# Side-chain swaps in an antibody Fv against KhpA

A threonine on a helix of the bacterial RNA-binding protein KhpA marked the site studied here, where loops from both chains of the starting antibody fragment met.

Target sequence: MAFKDLVEYLVTSLADHPREVVLTEREEDDTVILELKISTEDLGRIIGKNGNTINAIRTVIQTAASSTKKKVKLDVLS

Starting design: VH: QVQLVQSGAEVKKPGASVKVSCKAFGYTFTRYDMHWVRQAPGQGLEWVGWINPSGDRTRYAQKFQGRVTMTRDTSISTAYMELSRLRSDDTAVYYCARHLVTTNHRGFSWGQGTMVTVSS VL: DIQMTQSPSSVSASVGDRVTIACQASQYIYDLLNWYQQRPGKAPQLLIYKASNLKSGVPSRFSGSGSGTDFTLTINSLQPEDFATYYCQQNLDLPFTFGGGTKLEIK

The two are predicted to dock like this:
């Protein structure tokens, strides 16, 4: 799935511990849910001040998904 | 579902060491970190440290740096905390805690606690 | 480290009362705040995660609110089993620090 690869690329580029990044995909109804597991040490960096980093990533994947008629959610497991 | 079972209470003299074990059940042990938190009698919760899933990185609260070692043995799904050069003010209940994330639960799941008493 | 300031440190209340407990973070933590209940002699137990979500099995008289730096736990119509100590905890960054606790005592 192209969105999974995109999120994985962005997150591993930002993380101090990219080898601990695990991204899994599941589907509920018309929604693709990406579940992101990262090092606890990277949580603050990936979320960013006021959530701005994680929300930017969400915006990118939601915009990219608009042509596919599916909704995409990104859950950070913490 | 998730259960953390800790070793039994310990009574130690000042200057000794203690090693507390925490056996995990009901989840993939190797995918999650482990935290250790202590609580002195009548006091609040105090974070002691953390060990990552693979066991090769740790972080300890400043006051424990140099006296605490956290390890894990993935073959028996068990985490350990060892505290050396014990003092009477190390008397506390020591908890292991794992960050549980399920559909209906996103927070620490705690062991039952291990009372460590340090007295002369 | 993110410091968590909890107030009041203790509350005396009667069965049936409404109690509110405040928790303030030293920096923005989004909604990454949990509330725990600890009964005497027991390990803490999760009540509320991500500021406002009740853990399964927690009575609806418990509720949480807030985001950013200011958070509140509310207990409506206190029951005898609610007399315990309550802790907030931030889940944004290591160390996952706790508030100092609020002891809820029977009046």
């Amino acid at each position: 799935m192209a969105f999974k690869d995109l999120v994985e690329y962005l997150v591993t580029s930002l993380a101090d511990h990219p080898r601990e990044v695990v991204l899994t995909e599941r589907e509920e109804d018309d929604t693709v849910i990406l579940e992101l597991k990262i090092s606890t040490e990277d949580l603050g960096r990936i979320i960013g001040k006021n959530g701005n980093t994680i929300n930017a990533i969400r915006t990118v994947i939601q915009t990219a998904a608009s042509s596919t008629k599916k909704k995409v959610k990104l859950d950070v497991l913490s | 579902q998730v259960q953390l079972v800790q070793s039994g209470a310990e009574v130690k003299k000042p200057g000794a060491s203690v090693k507390v074990s925490c056996k995990a059940f009901g989840y993939t042990f190797t995918r999650y970190d482990m935290h250790w938190v202590r609580q002195a009698p009548g006091q609040g919760l105090e974070w002691v440290g953390w060990i990552n899933p693979s066991g090769d990185r740790t972080r300890y609260a400043q006051k424990f740096q140099g006296r605490v070692t956290m390890t894990r043995d993935t073959s028996i799904s068990t985490a350990y905390m060892e505290l050396s050069r014990l003092r009477s003010d190390d008397t506390a209940v020591y908890y292991c805690a794992r960050h549980l994330v399920t559909t209906n639960h996103r927070g620490f799941s705690w062991g039952q606690g291990t009372m460590v008493t340090v007295s002369s | 480290d993110i410091q968590m300031t909890q107030s009041p440190s203790s509350v005396s209340a009667s069965v049936g009362d409404r109690v509110t407990i405040a928790c303030q973070a030293s920096q923005y933590i989004y909604d990454l705040l949990n509330w725990y209940q600890q009964r005497p002699g027991k390990a803490p137990q999760l009540l509320i995660y991500k500021a406002s979500n009740l853990k399964s099995g927690v009575p609806s008289r418990f509720s949480g609110s807030g985001s950013g730096t200011d958070f509140t736990l509310t207990i409506n119509s206190l029951q005898p089993e609610d007399f315990a100590t309550y802790y907030c905890q931030q889940n944004l960054d290591l160390p996952f620090t706790f508030g100092g606790g609020t002891k809820l005592e029977i009046k």

All structures and shifts in binding were computed, and none was checked by experiment. Each variant was compared with the template, the best design up to that point. Binder residues are labelled VH or VL and numbered sequentially along each chain; unlabelled residues belong to KhpA.

## 1. VL Leu92 to Phe and VL Leu94 to Ser

In CDR-L3, VL Leu92 lay against Ile47 and VL Leu94 against Thr40. Predicted affinity fell when both were swapped. The variant could not be placed reliably, so crowding by phenylalanine and lost nonpolar contact at serine remained only possibilities.

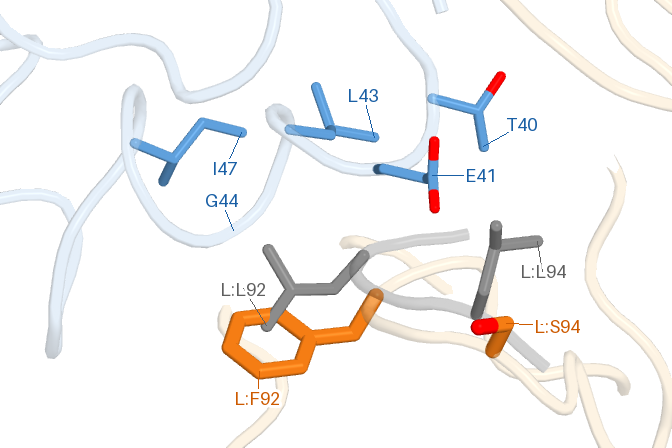
VL Leu92 to Phe and VL Leu94 to Ser are overlaid on the template's pose near Thr40 and Ile47, with old side chains gray, new ones orange and target residues blue. In every panel, a dashed line is a polar contact in that particular model; the text counts only contacts that most of the models share.

## 2. VL Phe96 to Leu

The ring of VL Phe96, also in CDR-L3, rested on Thr40. Leucine was predicted to destabilize the complex. No dependable pose emerged, but the smaller side chain may have filled the space beside the threonine less well.

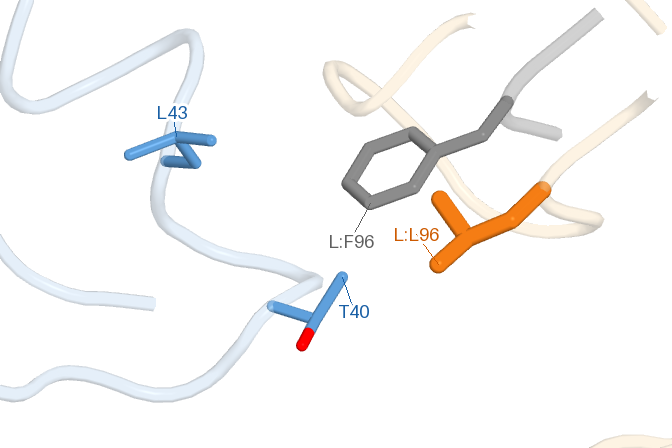
VL Phe96 to Leu is shown with Thr40 and Leu43.

## 3. VH Arg59 to His and VL Tyr28 to Arg

VH Arg59 in CDR-H2 formed a salt bridge with Glu41, while VL Tyr28 in CDR-L1 touched Asn50. The pair of swaps lowered predicted affinity and left the binding geometry uncertain. Histidine, shorter and mostly uncharged, probably could not maintain the bridge, though either swap could have been responsible.

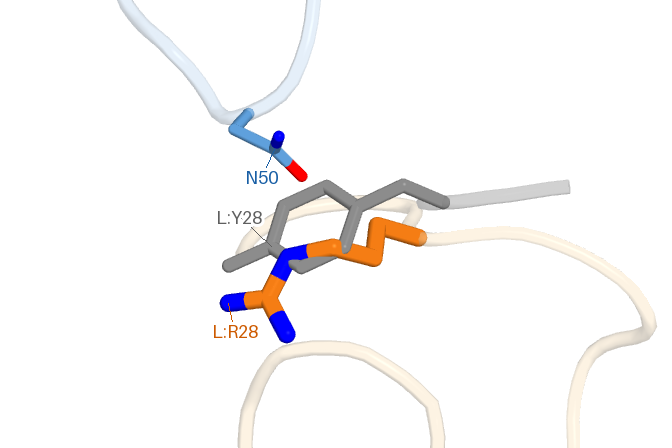
VL Tyr28 to Arg appears beside Asn50.

## 4. VH Asp33 to Asn and VL Tyr30 to Glu

VH Asp33 in CDR-H1 was hydrogen-bonded to Thr40, and VL Tyr30 in CDR-L1 lay on Gly51. Predicted affinity rose, and this variant became the template.

VH Asn33 kept the hydrogen bond, while VL Glu30 formed a salt bridge with Arg58. Elsewhere, VL Tyr28 reached Ile47 and VL Lys50 hydrogen-bonded to the Val76 backbone. The new charge pair offered the likeliest explanation, although neither swap was tested alone.

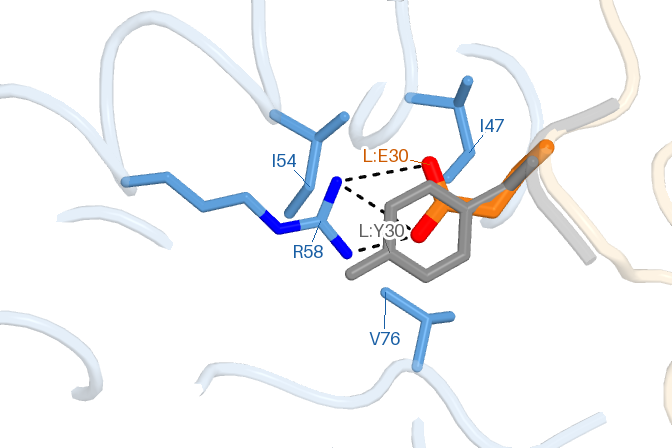
VL Tyr30 to Glu is drawn among Ile47, Ile54, Arg58 and Val76.

## 5. VH Arg31 to Glu and VL Asn91 to Leu

VH Arg31 in CDR-H1 had no consistent partner, and VL Asn91 in CDR-L3 only grazed Leu43 and Ser78. Together the swaps were predicted to stabilize the complex greatly, and both were carried forward.

VL Leu91 made a backbone hydrogen bond to Ser78, while VH Glu31 remained without a partner. Packing was gained between VH Val101 and Ser78 and between VH Trp50 and Thr40, and lost between VH Arg57 and Glu41. Leucine's side chain cannot hydrogen-bond, so it may instead have positioned the loop; the charge reversal in VH may also have contributed.

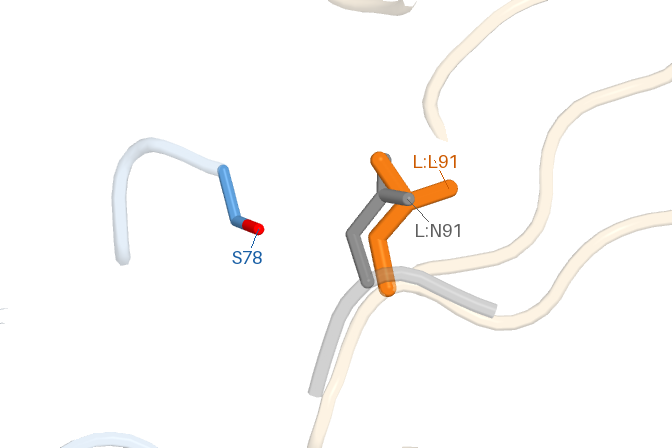
VL Asn91 to Leu is shown next to Ser78.

## 6. VH His99 to Leu and VL Asp93 to Glu

VH His99 in CDR-H3 sat against Ser78, and VL Asp93 in CDR-L3 brushed Gly44. Predicted affinity fell sharply.

VH Leu99 scarcely reached Ser78, which also lost its packing with VL Leu32 and its hydrogen bond to VL Leu91. VL Glu93 stayed marginal, and VL Leu92 gained contact with Gly44. The pattern suggested that the histidine helped organize several contacts around Ser78.

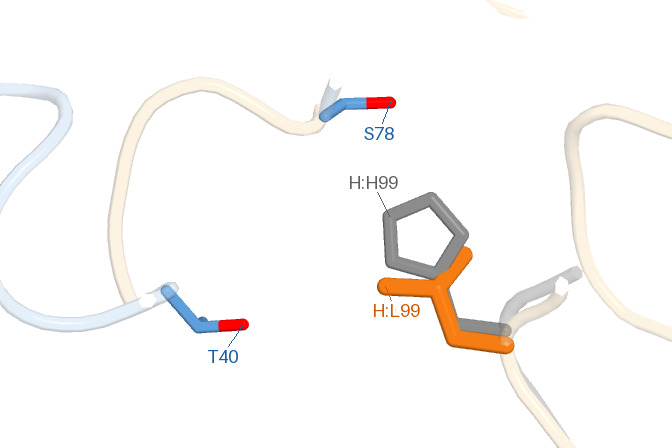
VH His99 to Leu appears with Thr40 and Ser78.

## 7. VL Tyr28 to Leu and VL Lys50 to Phe

In the template, VL Tyr28 covered Ile47, Asn50 and Gly51, whereas VL Lys50 in CDR-L2 only skimmed Asp75 and Val76. A large destabilization was predicted, with no trustworthy pose. Losing a flat ring over the target loop, or a positive charge near Asp75, could each have been costly.

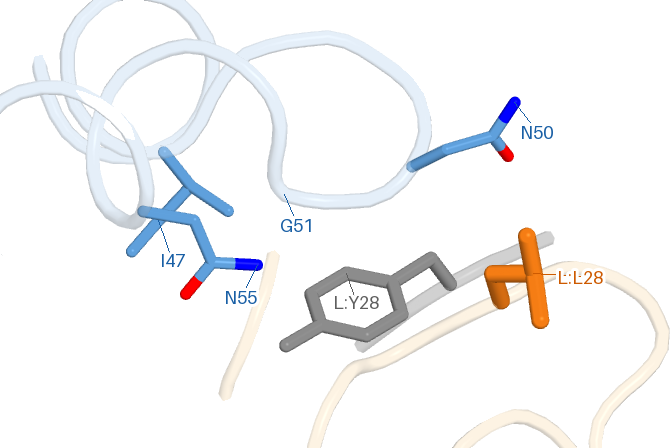
VL Tyr28 to Leu is drawn with Ile47, Asn50, Gly51 and Asn55.

## 8. VH Arg57 to Lys and VL Leu92 to Ile

VH Arg57 in CDR-H2 leaned on His17, formed salt bridges with Glu20 and Glu41, and hydrogen-bonded to Ser39. VL Leu92 touched Ile47. These conservative swaps brought a steep fall in predicted affinity, and the new contacts could not be assigned. Lysine keeps the charge but lacks the broad guanidinium group that probably served several partners at once. Isoleucine's branching may also have fitted poorly.

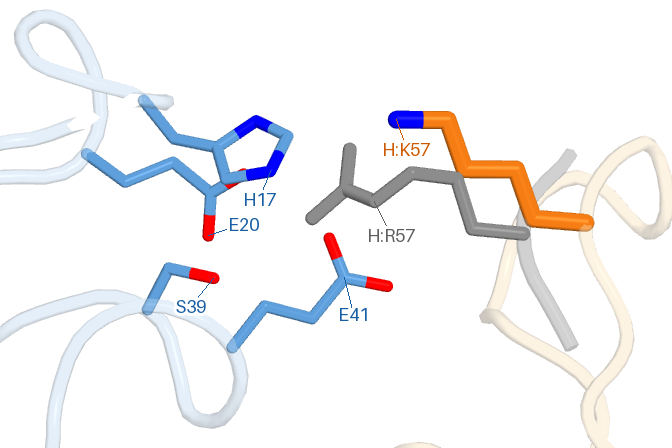
VH Arg57 to Lys is shown among His17, Glu20, Ser39 and Glu41.

## 9. VL Lys50 to His and VL Asp93 to Arg

Both original residues made only glancing contact, VL Lys50 with Asp75 and Val76, and VL Asp93 with Gly44. The swaps were predicted to destabilize the complex strongly.

Yet VL His50 hydrogen-bonded to the Ser78 backbone, VL Arg93 packed against Gly44, and VL Leu92 gained Leu43 and Gly44. These added contacts did not explain the result; a less favorable charge distribution was one possibility.

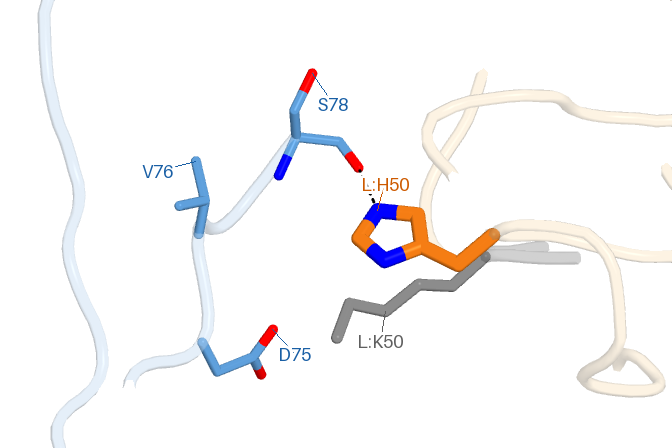
VL Lys50 to His appears near Asp75, Val76 and Ser78.

## 10. VH Asn33 to His and VH Trp50 to Lys

VH Asn33 hydrogen-bonded to Thr40, and VH Trp50 in CDR-H2 spanned Thr40 and Glu41. Predicted affinity dropped markedly, and the modelled complex had no reliable arrangement. Lysine probably could not replace the broad indole surface, even near a glutamate, and histidine may have disturbed the hydrogen bond.

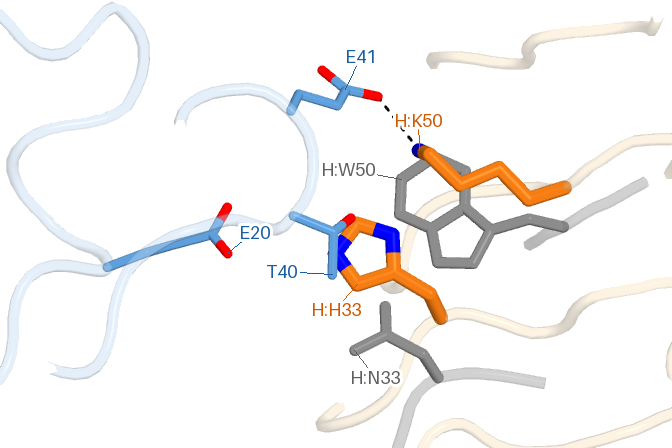
VH Trp50 to Lys and VH Asn33 to His are drawn with Glu20, Thr40 and Glu41.

## 11. VH Arg59 to His and VH Val101 to Gly

VH Arg59 paired with Glu41, while VH Val101 in CDR-H3 contacted Leu77 and Ser78. For this variant, predicted affinity fell.

Neither new residue held a steady contact, and Ser78 lost its interactions with VH His99, VL Leu32 and VL Leu91. New packing of VH Thr103 against Lys37 and Leu77, and of VH Arg57 against Glu41, apparently did not compensate. Glycine may have loosened the loop, adding to the loss of the salt bridge.

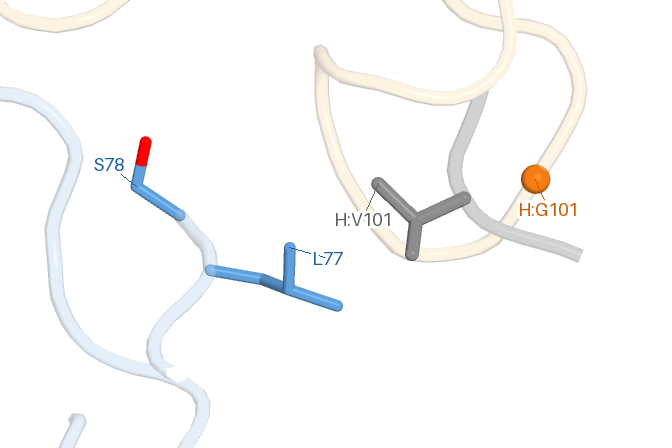
VH Val101 to Gly is shown beside Leu77 and Ser78.

## 12. VH Arg57 to Tyr and VL Leu92 to Ile

VH Arg57 engaged His17, Glu20, Ser39 and Glu41, and VL Leu92 met Ile47. The swaps were predicted to destabilize the complex severely, and no credible pose resulted. Neutral tyrosine cannot form salt bridges, which offered a likely reason, but its effect could not be separated from that of isoleucine.

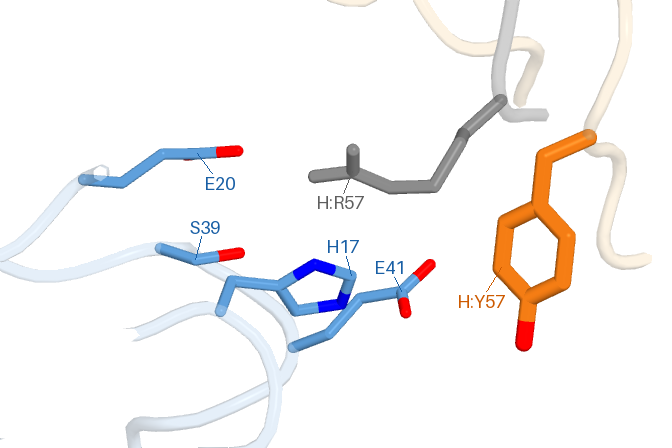
VH Arg57 to Tyr appears with His17, Glu20, Ser39 and Glu41.

## 13. VH Arg57 to Ser and VL Lys50 to Tyr

Hydroxyl-bearing residues replaced VH Arg57, which bridged Glu20 and Glu41, and VL Lys50, at the edge of Asp75 and Val76. Predicted affinity fell far below the template's. The pose was unresolved, but removing positive charge near two acidic patches was a plausible cause.

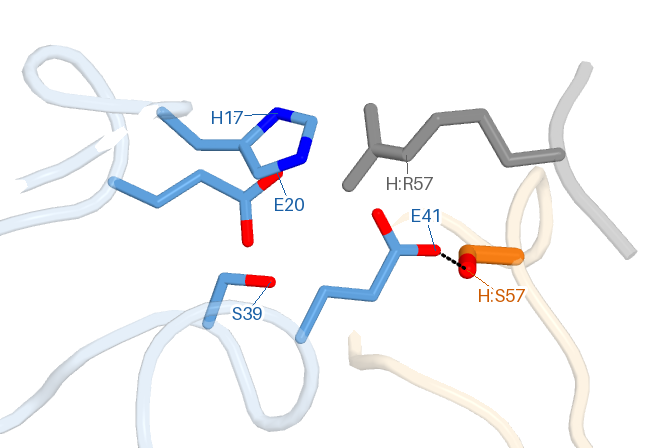
VH Arg57 to Ser is drawn among His17, Glu20, Ser39 and Glu41.

## 14. VH Pro53 to Lys

VH Pro53 in CDR-H2 made no lasting contact with KhpA. Lysine raised predicted affinity and was kept in the template. It made no lasting contact either, so direct interactions did not account for the gain. Longer-range attraction to Glu20 or altered loop flexibility may have helped.

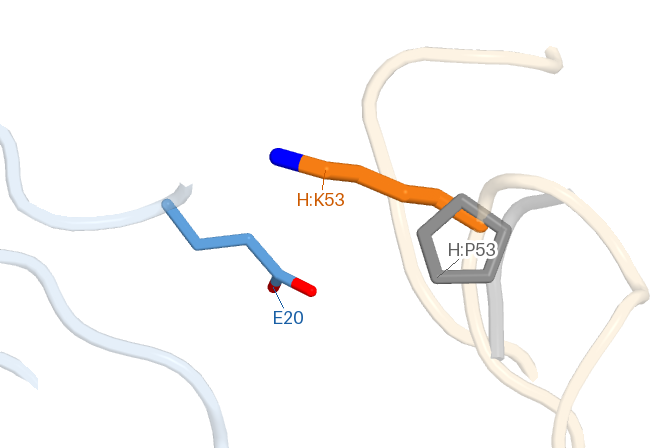
VH Pro53 to Lys is shown with Glu20.

## 15. VL Tyr28 to Phe

VL Tyr28 lay across Ile47, Asn50 and Gly51. Removing its hydroxyl left predicted affinity essentially unchanged, and the template retained tyrosine. Phenylalanine covered the same residues, suggesting that the ring supplied the useful contact.

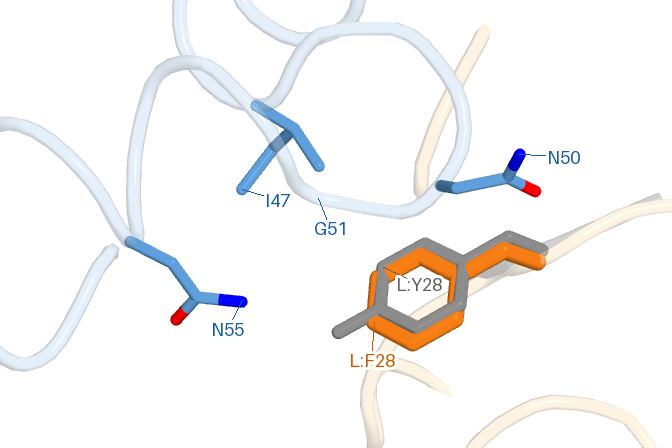
VL Tyr28 to Phe appears beside Ile47, Asn50, Gly51 and Asn55.

## 16. VH Leu100 to Tyr and VL Tyr28 to Asn

VH Leu100 in CDR-H3 lightly touched Ser78, and VL Tyr28 rested on Ile47, Asn50 and Gly51. A large fall in predicted affinity followed.

VL Asn28 retained only Asn50, VH Tyr100 found no stable partner, and VH Val101 lost contact with Lys37. Reduced coverage without the ring fitted the other swaps of VL Tyr28, although a disturbed CDR-H3 could also have mattered.

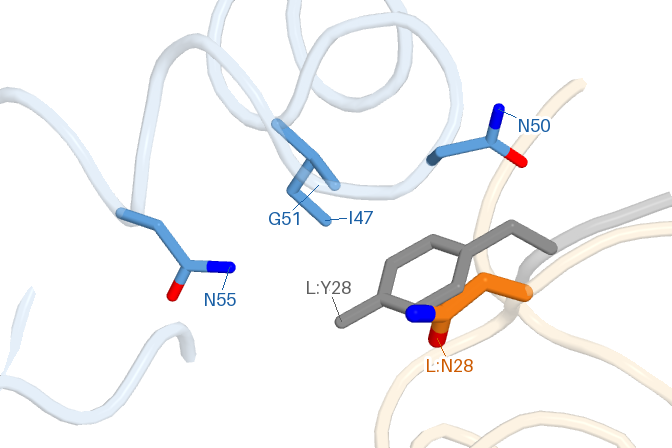
VL Tyr28 to Asn is drawn near Ile47, Asn50, Gly51 and Asn55.

## What the predictions favored

Variant 14 was the best design, with predicted affinity far above that of the start and a confidently modelled interface. It carried VH Arg31 to Glu, VH Asp33 to Asn, VH Pro53 to Lys, VL Tyr30 to Glu and VL Asn91 to Leu.

Final design: VH: QVQLVQSGAEVKKPGASVKVSCKAFGYTFTEYNMHWVRQAPGQGLEWVGWINKSGDRTRYAQKFQGRVTMTRDTSISTAYMELSRLRSDDTAVYYCARHLVTTNHRGFSWGQGTMVTVSS VL: DIQMTQSPSSVSASVGDRVTIACQASQYIEDLLNWYQQRPGKAPQLLIYKASNLKSGVPSRFSGSGSGTDFTLTINSLQPEDFATYYCQQLLDLPFTFGGGTKLEIK

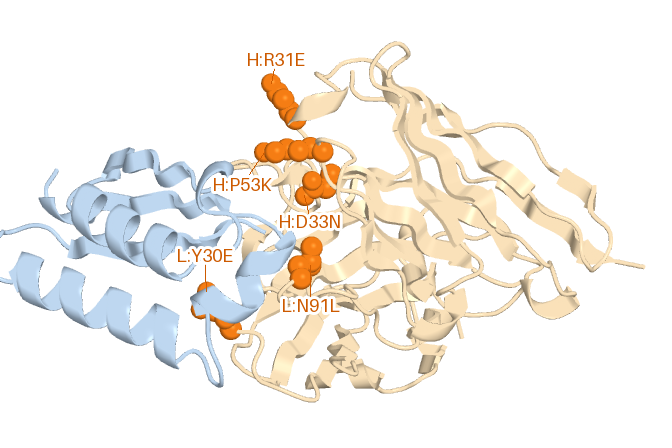
The whole final complex is shown with KhpA pale blue, the binder pale orange and side chains that differ from the start as orange spheres.

The predictions favored complementary charges: VH Arg57 and VH Arg59 at the patch formed by Glu20 and Glu41, VH Arg106 and VL Lys50 at Asp75, and VL Glu30 at Arg58. VH Lys53 was favored without direct contact.

Thr40 was best accommodated by a hydrogen bond from VH Asn33 and by the aromatic or aliphatic surfaces of VH Trp50, VL Leu94 and VL Phe96. Ser78 was surrounded by VH His99, VH Val101, VL Leu32 and VL Leu91. Ile47 was met by VL Leu92 and by an aromatic ring at VL position 28, either tyrosine or phenylalanine.

Although most swaps were paired, leaving individual effects uncertain, the predictions argued against replacing the CDR-H2 arginines, removing the rings over Thr40 and Ile47, neutralizing VL Lys50 or loosening the cluster around Ser78.